# Reading a Nanobody Against a Glutathione S-Transferase Family Protein

Picture a proline on a surface loop. It is rigid and nonpolar, with a tyrosine just before it and a glycine and an arginine just after. That short stretch is the most distinctive feature of our site, and it offers a binder a greasy patch right beside a positive charge.

The target is a glutathione S-transferase family protein from Gammaproteobacteria, and the binder is a nanobody. Every structure and every binding effect here is computed, not measured.

Target sequence: MSPLKIFGMSKSRTFRVLWMVEELGIEYEHIPVEIGDQGTGSAEFLSINPNGRIPAIQDGELTLFESMAINLYLARKYPGRMMPDNLEDEARVVQWSFCVVNELEPGLLTLLRHRATYPEDQRDPQLADTTERELARPLAVLDQALTGKSYLVGEHFSAADLNVASVMAWAKASKVDFRAFPHVAAWMEQCLGRPASRAARR

Starting nanobody: EVQLVESGGGLVQPGGSLRLSCAASDYSLSGAPVGWYRQAPGKGREFVAAINAKDQTDYADSVKGRFTISRDNSKNTVYLQMNSLRAEDTAVYYCAAFLRTEKPRTYWGQGTQVTVSS

Predicted starting complex, target first:
Amino acid sequence: MSPLKIFGMSKSRTFRVLWMVEELGIEYEHIPVEIGDQGTGSAEFLSINPNGRIPAIQDGELTLFESMAINLYLARKYPGRMMPDNLEDEARVVQWSFCVVNELEPGLLTLLRHRATYPEDQRDPQLADTTERELARPLAVLDQALTGKSYLVGEHFSAADLNVASVMAWAKASKVDFRAFPHVAAWMEQCLGRPASRAARR
Amino acid sequence: EVQLVESGGGLVQPGGSLRLSCAASDYSLSGAPVGWYRQAPGKGREFVAAINAKDQTDYADSVKGRFTISRDNSKNTVYLQMNSLRAEDTAVYYCAAFLRTEKPRTYWGQGTQVTVSS
């Protein structure tokens, strides 16, 4: 029947889901939806995600939103190793997916806005600098978790790495100083440099 | 109901080769994401190899360079060619495939025993 439908735009949280489907190598249809009244605010899109946010997916009769939930669903749906096949490692994948959106994403969005996406006359450099300092604790937690490891969970790239690195892409765009977090810096370059990550940005 | 069937297991000496086959009853594997997993006695199931809908392949580090996953659509079959077999490859091997039935999901076979012993 119809392939998986992904609603959103690549320069948004939709990148996280586009990257996952590229890693999985599955067929999908990307349906562009812009942020605003004619896109995410339209009655058509609100029938898919009543929160009016991207990404969302339609997979047969299933509609699903929340980028982390979508990626965990996709990682489990298909054969492969994006989702570990043991309970403890699976729990760690879920743990990192919640951790990144709760502890890192809000500050990273503030940095992205005030260093890159807002018009220059609407940026607040003091707020950005304060926000970067407040991110030091969760970045140190991530850096320690990556010490002596190539991946967050197990011995190979998984949904944990994808979900965290896809959010951390905003840190690169926001010119976050990683000198105190060398393991994060190296890991992030490895993850975002993957062919599927590059394909998802097209 | 759709069932996956593995075949080609058996007893082989170290350094030998086996080819495992995975076929689906009354359903096409063409374009289906397929994975091979294995479970040794007293251990958890572990990933071995996968082939996705775009025929891109992935392998566990322990089998990379020795095992090859492939697809033959004309025979509706996915293969696992296992070369240079070692004692630690002894396990039950399972095929898993995502199939677009009326309820799309990943289906699992019953497994085939591979024993590597001198």
């Amino acid at each position: 029947m119809s392939p998986l439908k992904i609603f959103g735009m690549s320069k948004s949280r939709t990148f996280r889901v586009l990257w996952m489907v590229e890693e999985l190598g599955i067929e999908y249809e990307h349906i562009p939806v812009e942020i605003g009244d004619q896109g995410t605010g339209s009655a058509e899109f609100l029938s898919i995600n009543p929160n009016g946010r991207i990404p969302a997916i339609q997979d047969g009769e299933l509609t699903l939103f929340e980028s982390m939930a979508i990626n965990l669903y996709l990682a489990r749906k298909y054969p492969g190793r994006m989702m570990p096949d043991n309970l403890e490692d699976e729990a760690r994948v879920v743990q990192w997916s919640f951790c990144v959106v709760n502890e890192l994403e809000p500050g990273l969005l503030t940095l992205l806005r005030h260093r890159a996406t807002y018009p220059e006359d609407q940026r607040d450099p003091q707020l950005a600098d304060t926000t970067e300092r407040e991110l030091a604790r969760p970045l140190a937690v991530l850096d320690q978790a990556l010490t002596g490891k190539s991946y967050l969970v197990g011995e190979h790239f998984s949904a944990a790495d994808l979900n965290v690195a896809s959010v951390m892409a905003w840190a690169k765009a926001s010119k976050v100083d990683f000198r105190a977090f060398p393991h994060v810096a190296a890991w992030m370059e490895q993850c975002l440099g993957r062919p599927a990550s590059r394909a998802a940005r097209r | 109901e759709v069932q996956l069937v593995e075949s080609g297991g058996g007893l082989v000496q170290p350094g030998g080769s086996l080819r495992l086959s995975c076929a689906a009853s009354d359903y096409s594997l063409s374009g289906a994401p397929v994975g091979w997993y294995r479970q040794a006695p007293g251990k958890g199931r572990e990933f071995v190899a996968a082939i996705n809908a775009k025929d891109q392949t992935d392998y566990a580090d322990s089998v990379k360079g020795r095992f090859t996953i492939s697809r033959d659509n004309s025979k509706n079959t996915v293969y696992l060619q296992m070369n240079s077999l070692r004692a630690e490859d002894t396990a039950v091997y399972y095929c898993a495939a995502f199939l677009r039935t009326e309820k799309p999901r990943t289906y699992w076979g019953q497994g085939t025993q591979v024993t590597v012993s001198s």

Numbering simply runs along each chain as shown, not by an antibody scheme. The proline is the target's Pro79, between Tyr78 and the Gly80-Arg81 pair. In the starting model, the binder's Pro33, in CDR1, packs against it. From CDR2, the binder's Lys54 forms a salt bridge with the target's Glu22, and its Asp58 forms another with Arg81. From CDR3, the binder's Phe98 lies against the target's Lys77 and Tyr78. This design is our first incumbent. Each step tries its swaps on the incumbent of the moment.

## Step 1: Positions 52 and 106

We change asparagine 52 to glutamine and threonine 106 to serine. The pair is a far poorer predicted binder, so the incumbent stays. Before the swaps, Asn52 in CDR2 packs on the target's Gly25, while the side chain of Thr106 in CDR3 hydrogen-bonds to the backbone of Lys77. Afterward, the model can't place the binder with confidence, so there are no new contacts to trust. Glutamine keeps the amide but is longer, which may crowd a close contact with glycine. Which swap does the damage is open.

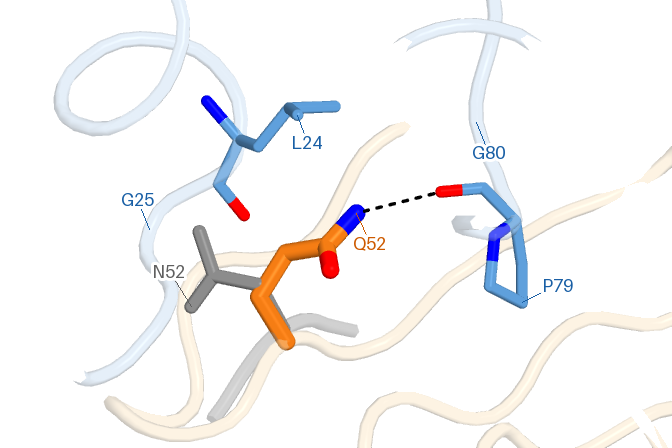
Asparagine 52 to glutamine in close-up, with the old side chain gray, the new one orange, and the target's Leu24, Gly25, Pro79 and Gly80 in blue. Only one of the repeated predictions is pictured each time, with dashes for its possible hydrogen bonds; a bond that most other predictions lack is treated as absent in the text.

## Step 2: Positions 33 and 104

Proline 33 becomes asparagine, and proline 104 becomes serine. This version is a better predicted binder than the incumbent and takes its place. Pro33 had only its packing on the target's Pro79. Asn33 still packs there, adds Tyr78, and its side chain hydrogen-bonds to the backbone of Leu24. In CDR3, Pro104 had no steady contact, and Ser104 only grazes Lys77. The likely reason is polarity: asparagine's side chain can hydrogen-bond and proline's cannot. The contacts point toward position 33, but the swaps arrive together, so the credit stays shared.

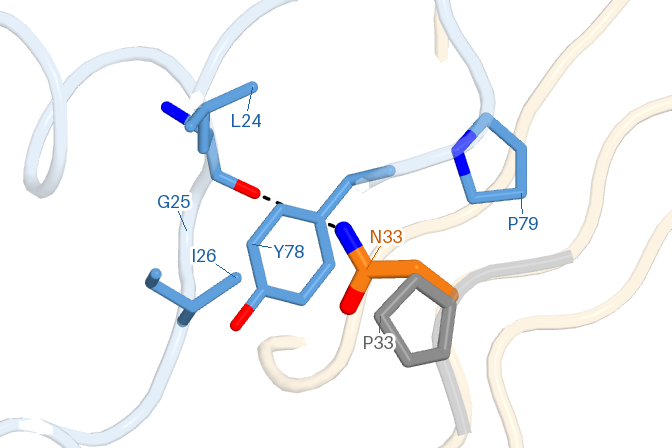
Proline 33 to asparagine, shown with the target's Leu24, Gly25, Ile26, Tyr78 and Pro79.

## Step 3: Positions 31 and 102

Next come glycine 31 to asparagine, in CDR1, and glutamate 102 to lysine, in CDR3. Together they are predicted to bind much more weakly, and the incumbent holds. Neither position has a steady target contact before or after. The one recorded loss is elsewhere, where the binder's Thr106 no longer packs on the target's Pro79. That seems too little to account for so large a drop. The contacts don't explain this one.

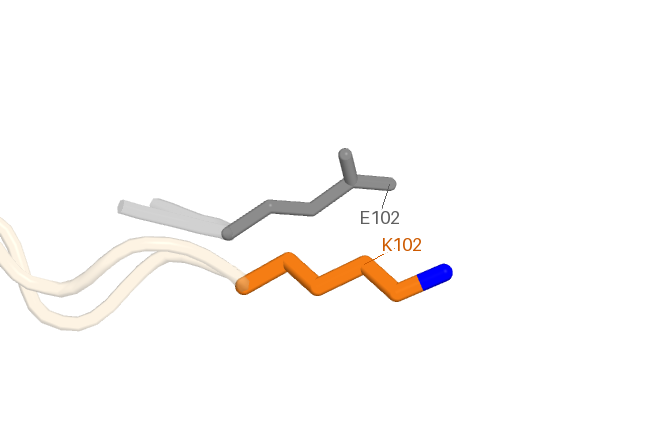
Glutamate 102 to lysine, with no target residue close enough to be drawn.

## Step 4: Positions 98 and 106

Here phenylalanine 98 goes to histidine and threonine 106 to isoleucine. The predicted effect is strongly negative, and the incumbent carries on. Phe98 packs on the target's Lys77 and Tyr78. Thr106 packs on Pro79 and hydrogen-bonds through its side chain to the backbone of Lys77. With both changed, no reliable placement emerges. Isoleucine has no hydroxyl and cannot make that side-chain hydrogen bond, which plausibly contributes. The share owed to histidine can't be separated out.

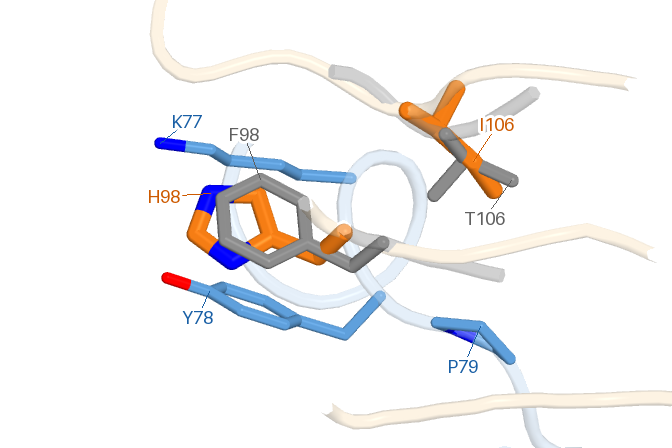
Phenylalanine 98 to histidine and threonine 106 to isoleucine, with the target's Lys77, Tyr78 and Pro79.

## Step 5: Positions 35 and 98

Glycine 35 is swapped for lysine and phenylalanine 98 for valine. The result is a far poorer predicted binder, and nothing is carried forward. Gly35, in CDR1, makes only light contact with the target's Pro79, while Phe98 covers Lys77 and Tyr78. The model loses its confident fit once both change. Lysine brings a long, charged side chain to a spot that had none, and that may be hard to accommodate. Valine, smaller than phenylalanine, may also leave less surface for packing.

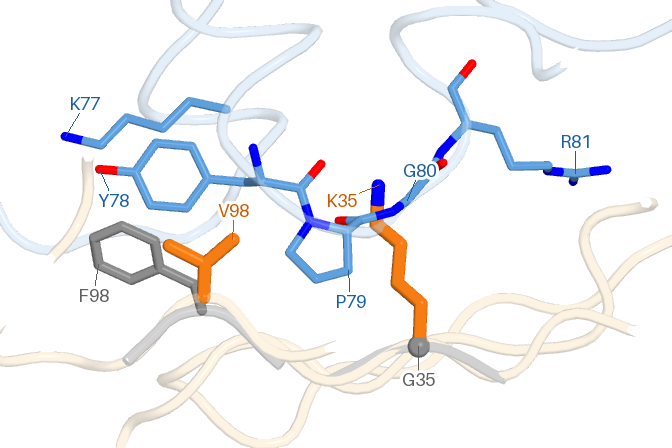
Phenylalanine 98 to valine and glycine 35 to lysine, the variant laid onto the earlier design's pose, with the target's Lys77, Tyr78, Pro79, Gly80 and Arg81.

## Step 6: Positions 52 and 59

In CDR2, asparagine 52 turns into tyrosine and tyrosine 59 into tryptophan. The pair is predicted to be very harmful, so the incumbent remains. Asn52 packs on the target's Gly25, and the backbone of Tyr59 hydrogen-bonds to Arg81. The altered binder has no dependable pose. Both new side chains are larger, and added bulk in a close-fitting loop is a reasonable suspect. The bond at 59 comes from the backbone, so the swap doesn't remove it directly.

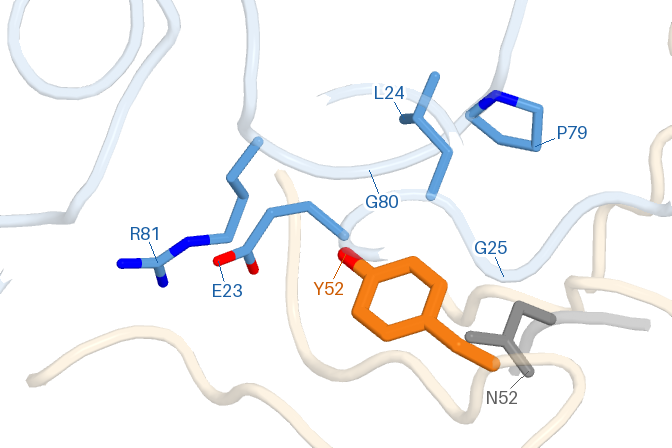
Asparagine 52 to tyrosine, with the target's Glu23, Leu24, Gly25, Pro79, Gly80 and Arg81.

## Step 7: Positions 54 and 58

Lysine 54 is replaced by methionine and aspartate 58 by leucine. This design is predicted to bind far more weakly, and the incumbent is kept. Lys54 pairs with the target's Glu22 and packs on Gly25; Asp58 pairs with Arg81. Methionine and leucine are uncharged, so neither salt bridge can form. Losing both is the simplest reading of why the modelled complex becomes uncertain.

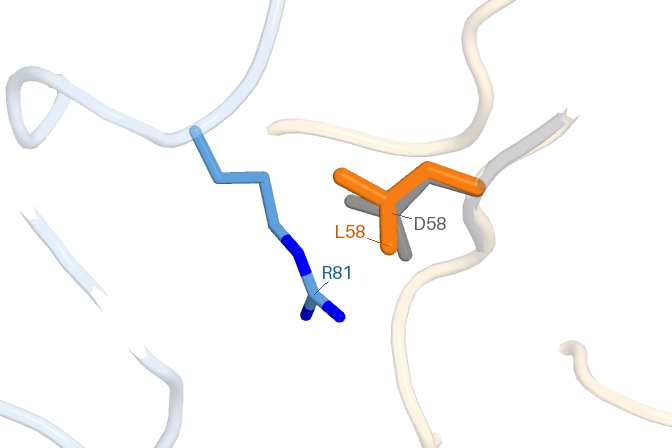
Aspartate 58 to leucine, the variant laid onto the earlier design's pose, with the target's Arg81.

## Step 8: Positions 54 and 58 again

Now lysine 54 becomes glycine, with aspartate 58 again going to leucine. Again the predicted effect is strongly negative, and the incumbent stands. This time there are contacts to read. The binder shifts on the target: Gly54 just grazes Pro195, and Leu58 packs on Leu24 and Tyr78. So leucine does find nonpolar company, but both salt bridges are gone. Asn33 also loses its bond to the backbone of Leu24, Asn52 its packing on Gly25, and Phe47 a backbone hydrogen bond to Asp85. The new packing apparently doesn't repay the lost charge pairs.

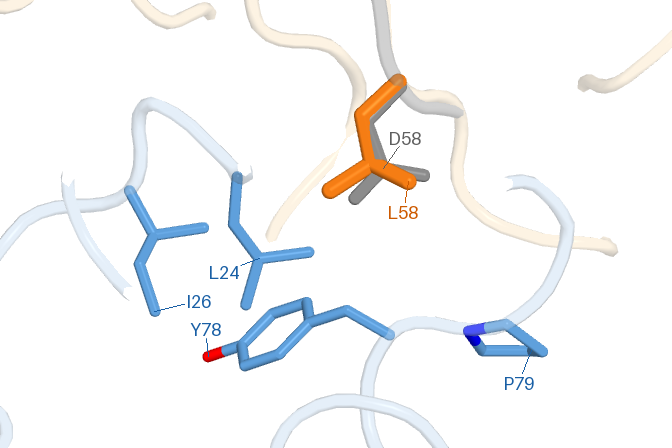
Aspartate 58 to leucine, the old binder laid onto the new pose, with the target's Leu24, Ile26, Tyr78 and Pro79.

## Step 9: Positions 34 and 50

Valine 34 goes to leucine in CDR1, and alanine 50 to lysine in CDR2. Their joint effect is predicted to be severely harmful, leaving the incumbent in place. The originals touch the target only lightly, Val34 at Pro79 and Ala50 at Gly80. After the change, the interface can't be modelled with confidence. Both replacements are larger, and lysine adds a charge, so crowding is a fair inference.

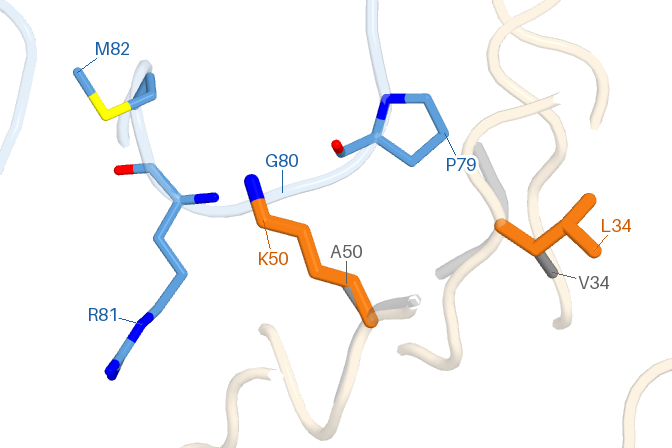
Alanine 50 to lysine and valine 34 to leucine, the variant laid onto the earlier design's pose, with the target's Pro79, Gly80, Arg81 and Met82.

## Step 10: Positions 54 and 58 once more

The swaps are lysine 54 to asparagine and aspartate 58 to tryptophan. The outcome is a much poorer predicted binder, and the incumbent goes on. Asparagine is polar but carries no charge to offer the target's Glu22, and tryptophan has none to offer Arg81. Again the pose is unreliable. The loss of both charges fits here too, though tryptophan's size could add to the trouble.

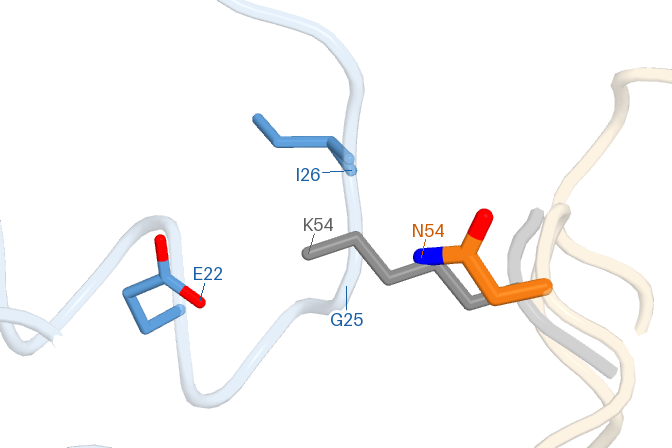
Lysine 54 to asparagine, the variant laid onto the earlier design's pose, with the target's Glu22, Gly25 and Ile26.

## Step 11: Positions 33 and 59

Asparagine 33 is lengthened to glutamine, and tyrosine 59 gives up its hydroxyl to become phenylalanine. Predicted binding is far weaker, and the incumbent survives. Asn33 hydrogen-bonds to the backbone of the target's Leu24 and packs on Tyr78 and Pro79; Tyr59 bonds to Arg81 through its own backbone. Neither contact can be confirmed in the new model. Glutamine has the same amide on a longer side chain, so length may matter at 33. The contacts give no clear reason for phenylalanine to hurt.

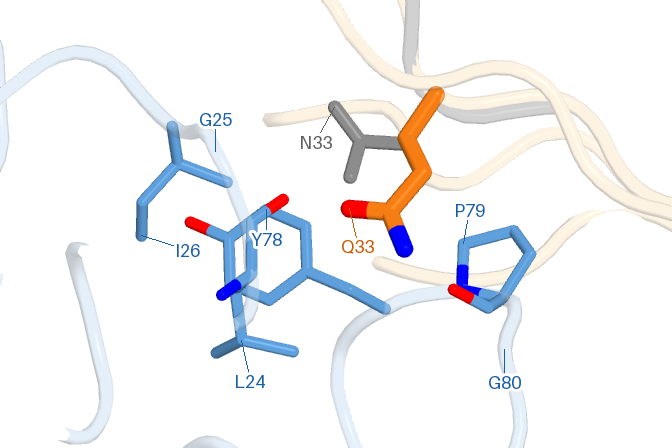
Asparagine 33 to glutamine, the variant laid onto the earlier design's pose, with the target's Leu24, Gly25, Ile26, Tyr78, Pro79 and Gly80.

## Step 12: Positions 50 and 52

Alanine 50 is exchanged for tryptophan and asparagine 52 for aspartate. The combination is a far poorer predicted binder, and the incumbent keeps its place. Ala50 lightly touches the target's Gly80, and Asn52 packs on Gly25. No trustworthy arrangement follows the swaps. Tryptophan is a very large replacement for alanine, while aspartate is about the size of asparagine but negatively charged. Either property could be to blame.

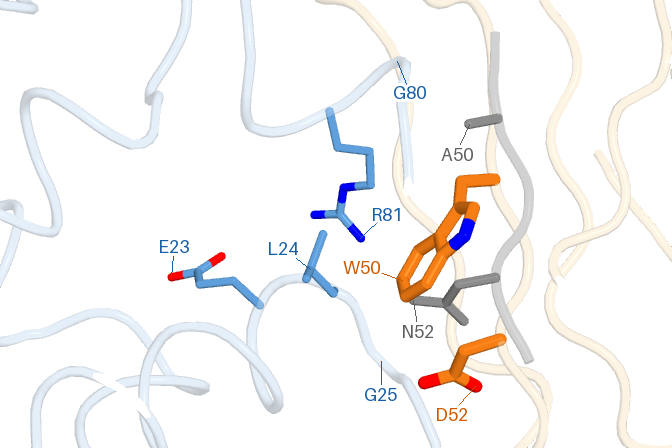
Alanine 50 to tryptophan and asparagine 52 to aspartate, with the target's Glu23, Leu24, Gly25, Gly80 and Arg81.

## Step 13: Positions 98 and 100

In CDR3, phenylalanine 98 becomes proline and arginine 100 becomes lysine. This pair is a far better predicted binder, and it is the new incumbent. Phe98 packed on the target's Lys77 and Tyr78; Pro98 keeps both and adds Pro79. Arg100 only brushed the target's first residues and Glu27, whereas Lys100 packs on Met1 and forms a salt bridge with Glu27. Elsewhere, Tyr37 and Ala50 now pack on Pro79, and Asn52's side chain bonds to the backbone of Leu24. Tyr37 gives up its bond to the backbone of Gly80, and Thr106 its packing on Pro79. The added charge pair and nonpolar packing plausibly help, but the two swaps aren't separated.

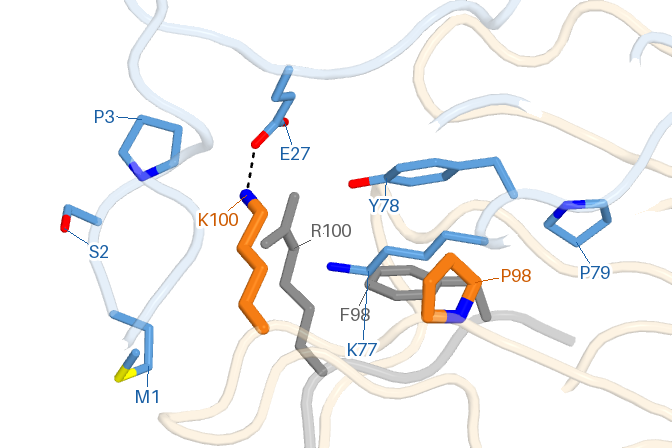
Phenylalanine 98 to proline and arginine 100 to lysine, with the target's Met1, Ser2, Pro3, Glu27, Lys77, Tyr78 and Pro79.

## Step 14: Positions 33 and 98

On the new incumbent, asparagine 33 changes to aspartate and proline 98 to leucine. The predicted effect is heavily negative, so the incumbent is unchanged. Asn33 bonds to the backbone of the target's Leu24 and packs on Tyr78, while Pro98 packs on Lys77, Tyr78 and Pro79. The variant yields no confident complex. Aspartate brings a negative charge where a neutral amide sat, which may be unwelcome. Leucine is nonpolar like proline, so greasiness alone may not be enough at 98.

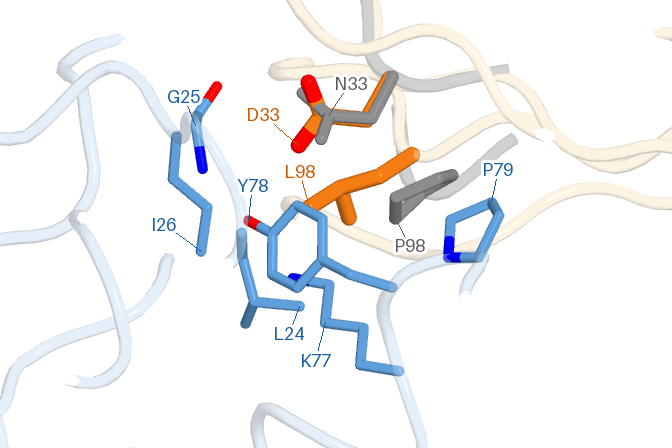
Proline 98 to leucine and asparagine 33 to aspartate, the variant laid onto the earlier design's pose, with the target's Leu24, Gly25, Ile26, Lys77, Tyr78 and Pro79.

## Step 15: Positions 34 and 102

Valine 34 is traded for threonine and glutamate 102 for tyrosine. They make a far poorer predicted binder, and the incumbent stays. Thr34 touches the target's Pro79 as lightly as Val34 did. Glu102 had packed on Glu61 and shared a backbone-to-backbone hydrogen bond with it, despite their like charges. Tyr102 keeps no steady contact. Tyr37 regains its bond to the backbone of Gly80, evidently not enough to compensate. Removing the like charge brings no predicted benefit, so the lost contacts probably matter more.

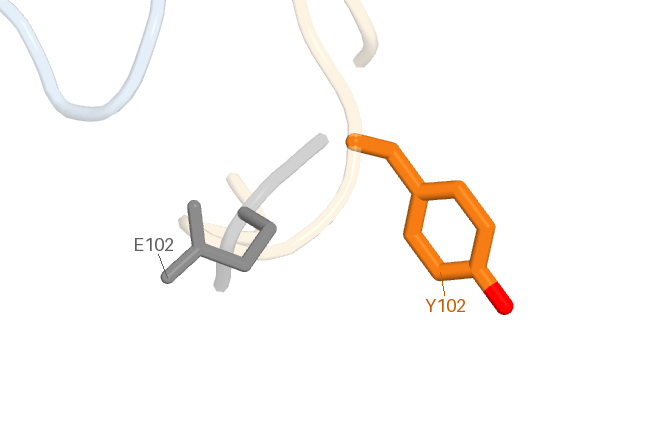
Glutamate 102 to tyrosine, the old binder laid onto the new pose, with no target residue close enough to be drawn.

## Step 16: Positions 35 and 59

Glycine 35 is swapped for tyrosine and tyrosine 59 for arginine. The predicted effect is very harmful, and the incumbent is retained. Gly35 lightly touches the target's Pro79, and Tyr59's backbone bonds to Arg81. The changed binder can't be positioned reliably. Tyrosine is far bulkier than glycine, and arginine puts a positive charge near the target's own Arg81; either could contribute.

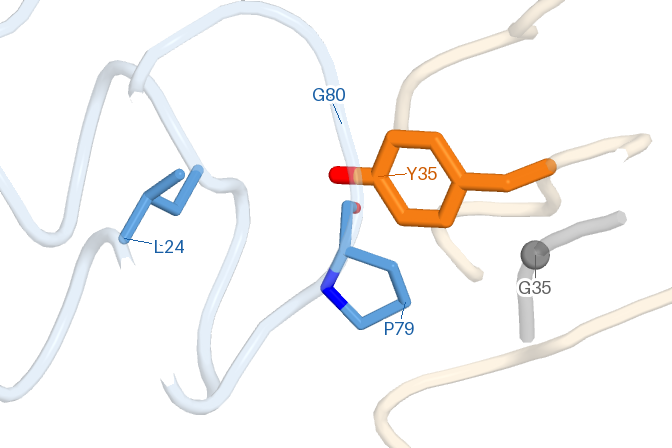
Glycine 35 to tyrosine, with the target's Leu24, Pro79 and Gly80.

## The overall best

The best design is the one from step 13: the starting nanobody with Asn33, Pro98, Lys100 and Ser104. It is a far better predicted binder than the start, and its modelled interface is confident.

Final nanobody: EVQLVESGGGLVQPGGSLRLSCAASDYSLSGANVGWYRQAPGKGREFVAAINAKDQTDYADSVKGRFTISRDNSKNTVYLQMNSLRAEDTAVYYCAAPLKTEKSRTYWGQGTQVTVSS

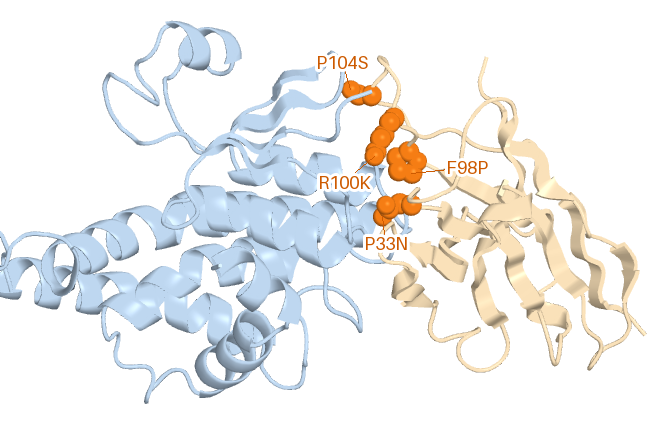
The whole final complex, with the target pale blue, the binder pale orange, and the side chains that differ from the start as orange spheres.

## What this target wants from a binder

The predictions favor a binder that matches charges at the rim and fits closely around the target's Pro79. In CDR2, keep a positive side chain at 54 for Glu22 and a negative one at 58 for Arg81. Every uncharged replacement fares far worse, though the two positions always change together. In CDR3, lysine at 100 suits Glu27 and Met1.

Around Pro79, the predictions favor asparagine at 33 and proline at 98. Glutamine and aspartate at 33, and histidine, valine and leucine at 98, all sit in much poorer designs, each with a partner swap that may share the blame. Asparagine at 52 and threonine at 106 also look worth keeping, since both hydrogen-bond to the target's backbone in the final model.

Avoid bulk at 35 and 50, where glycine and alanine sit close to the target. Leave valine 34, tyrosine 59 and glutamate 102 alone too, with less certainty about why. The broader lesson is that a close chemical cousin isn't automatically a safe swap: here, length, size and charge each seem to count.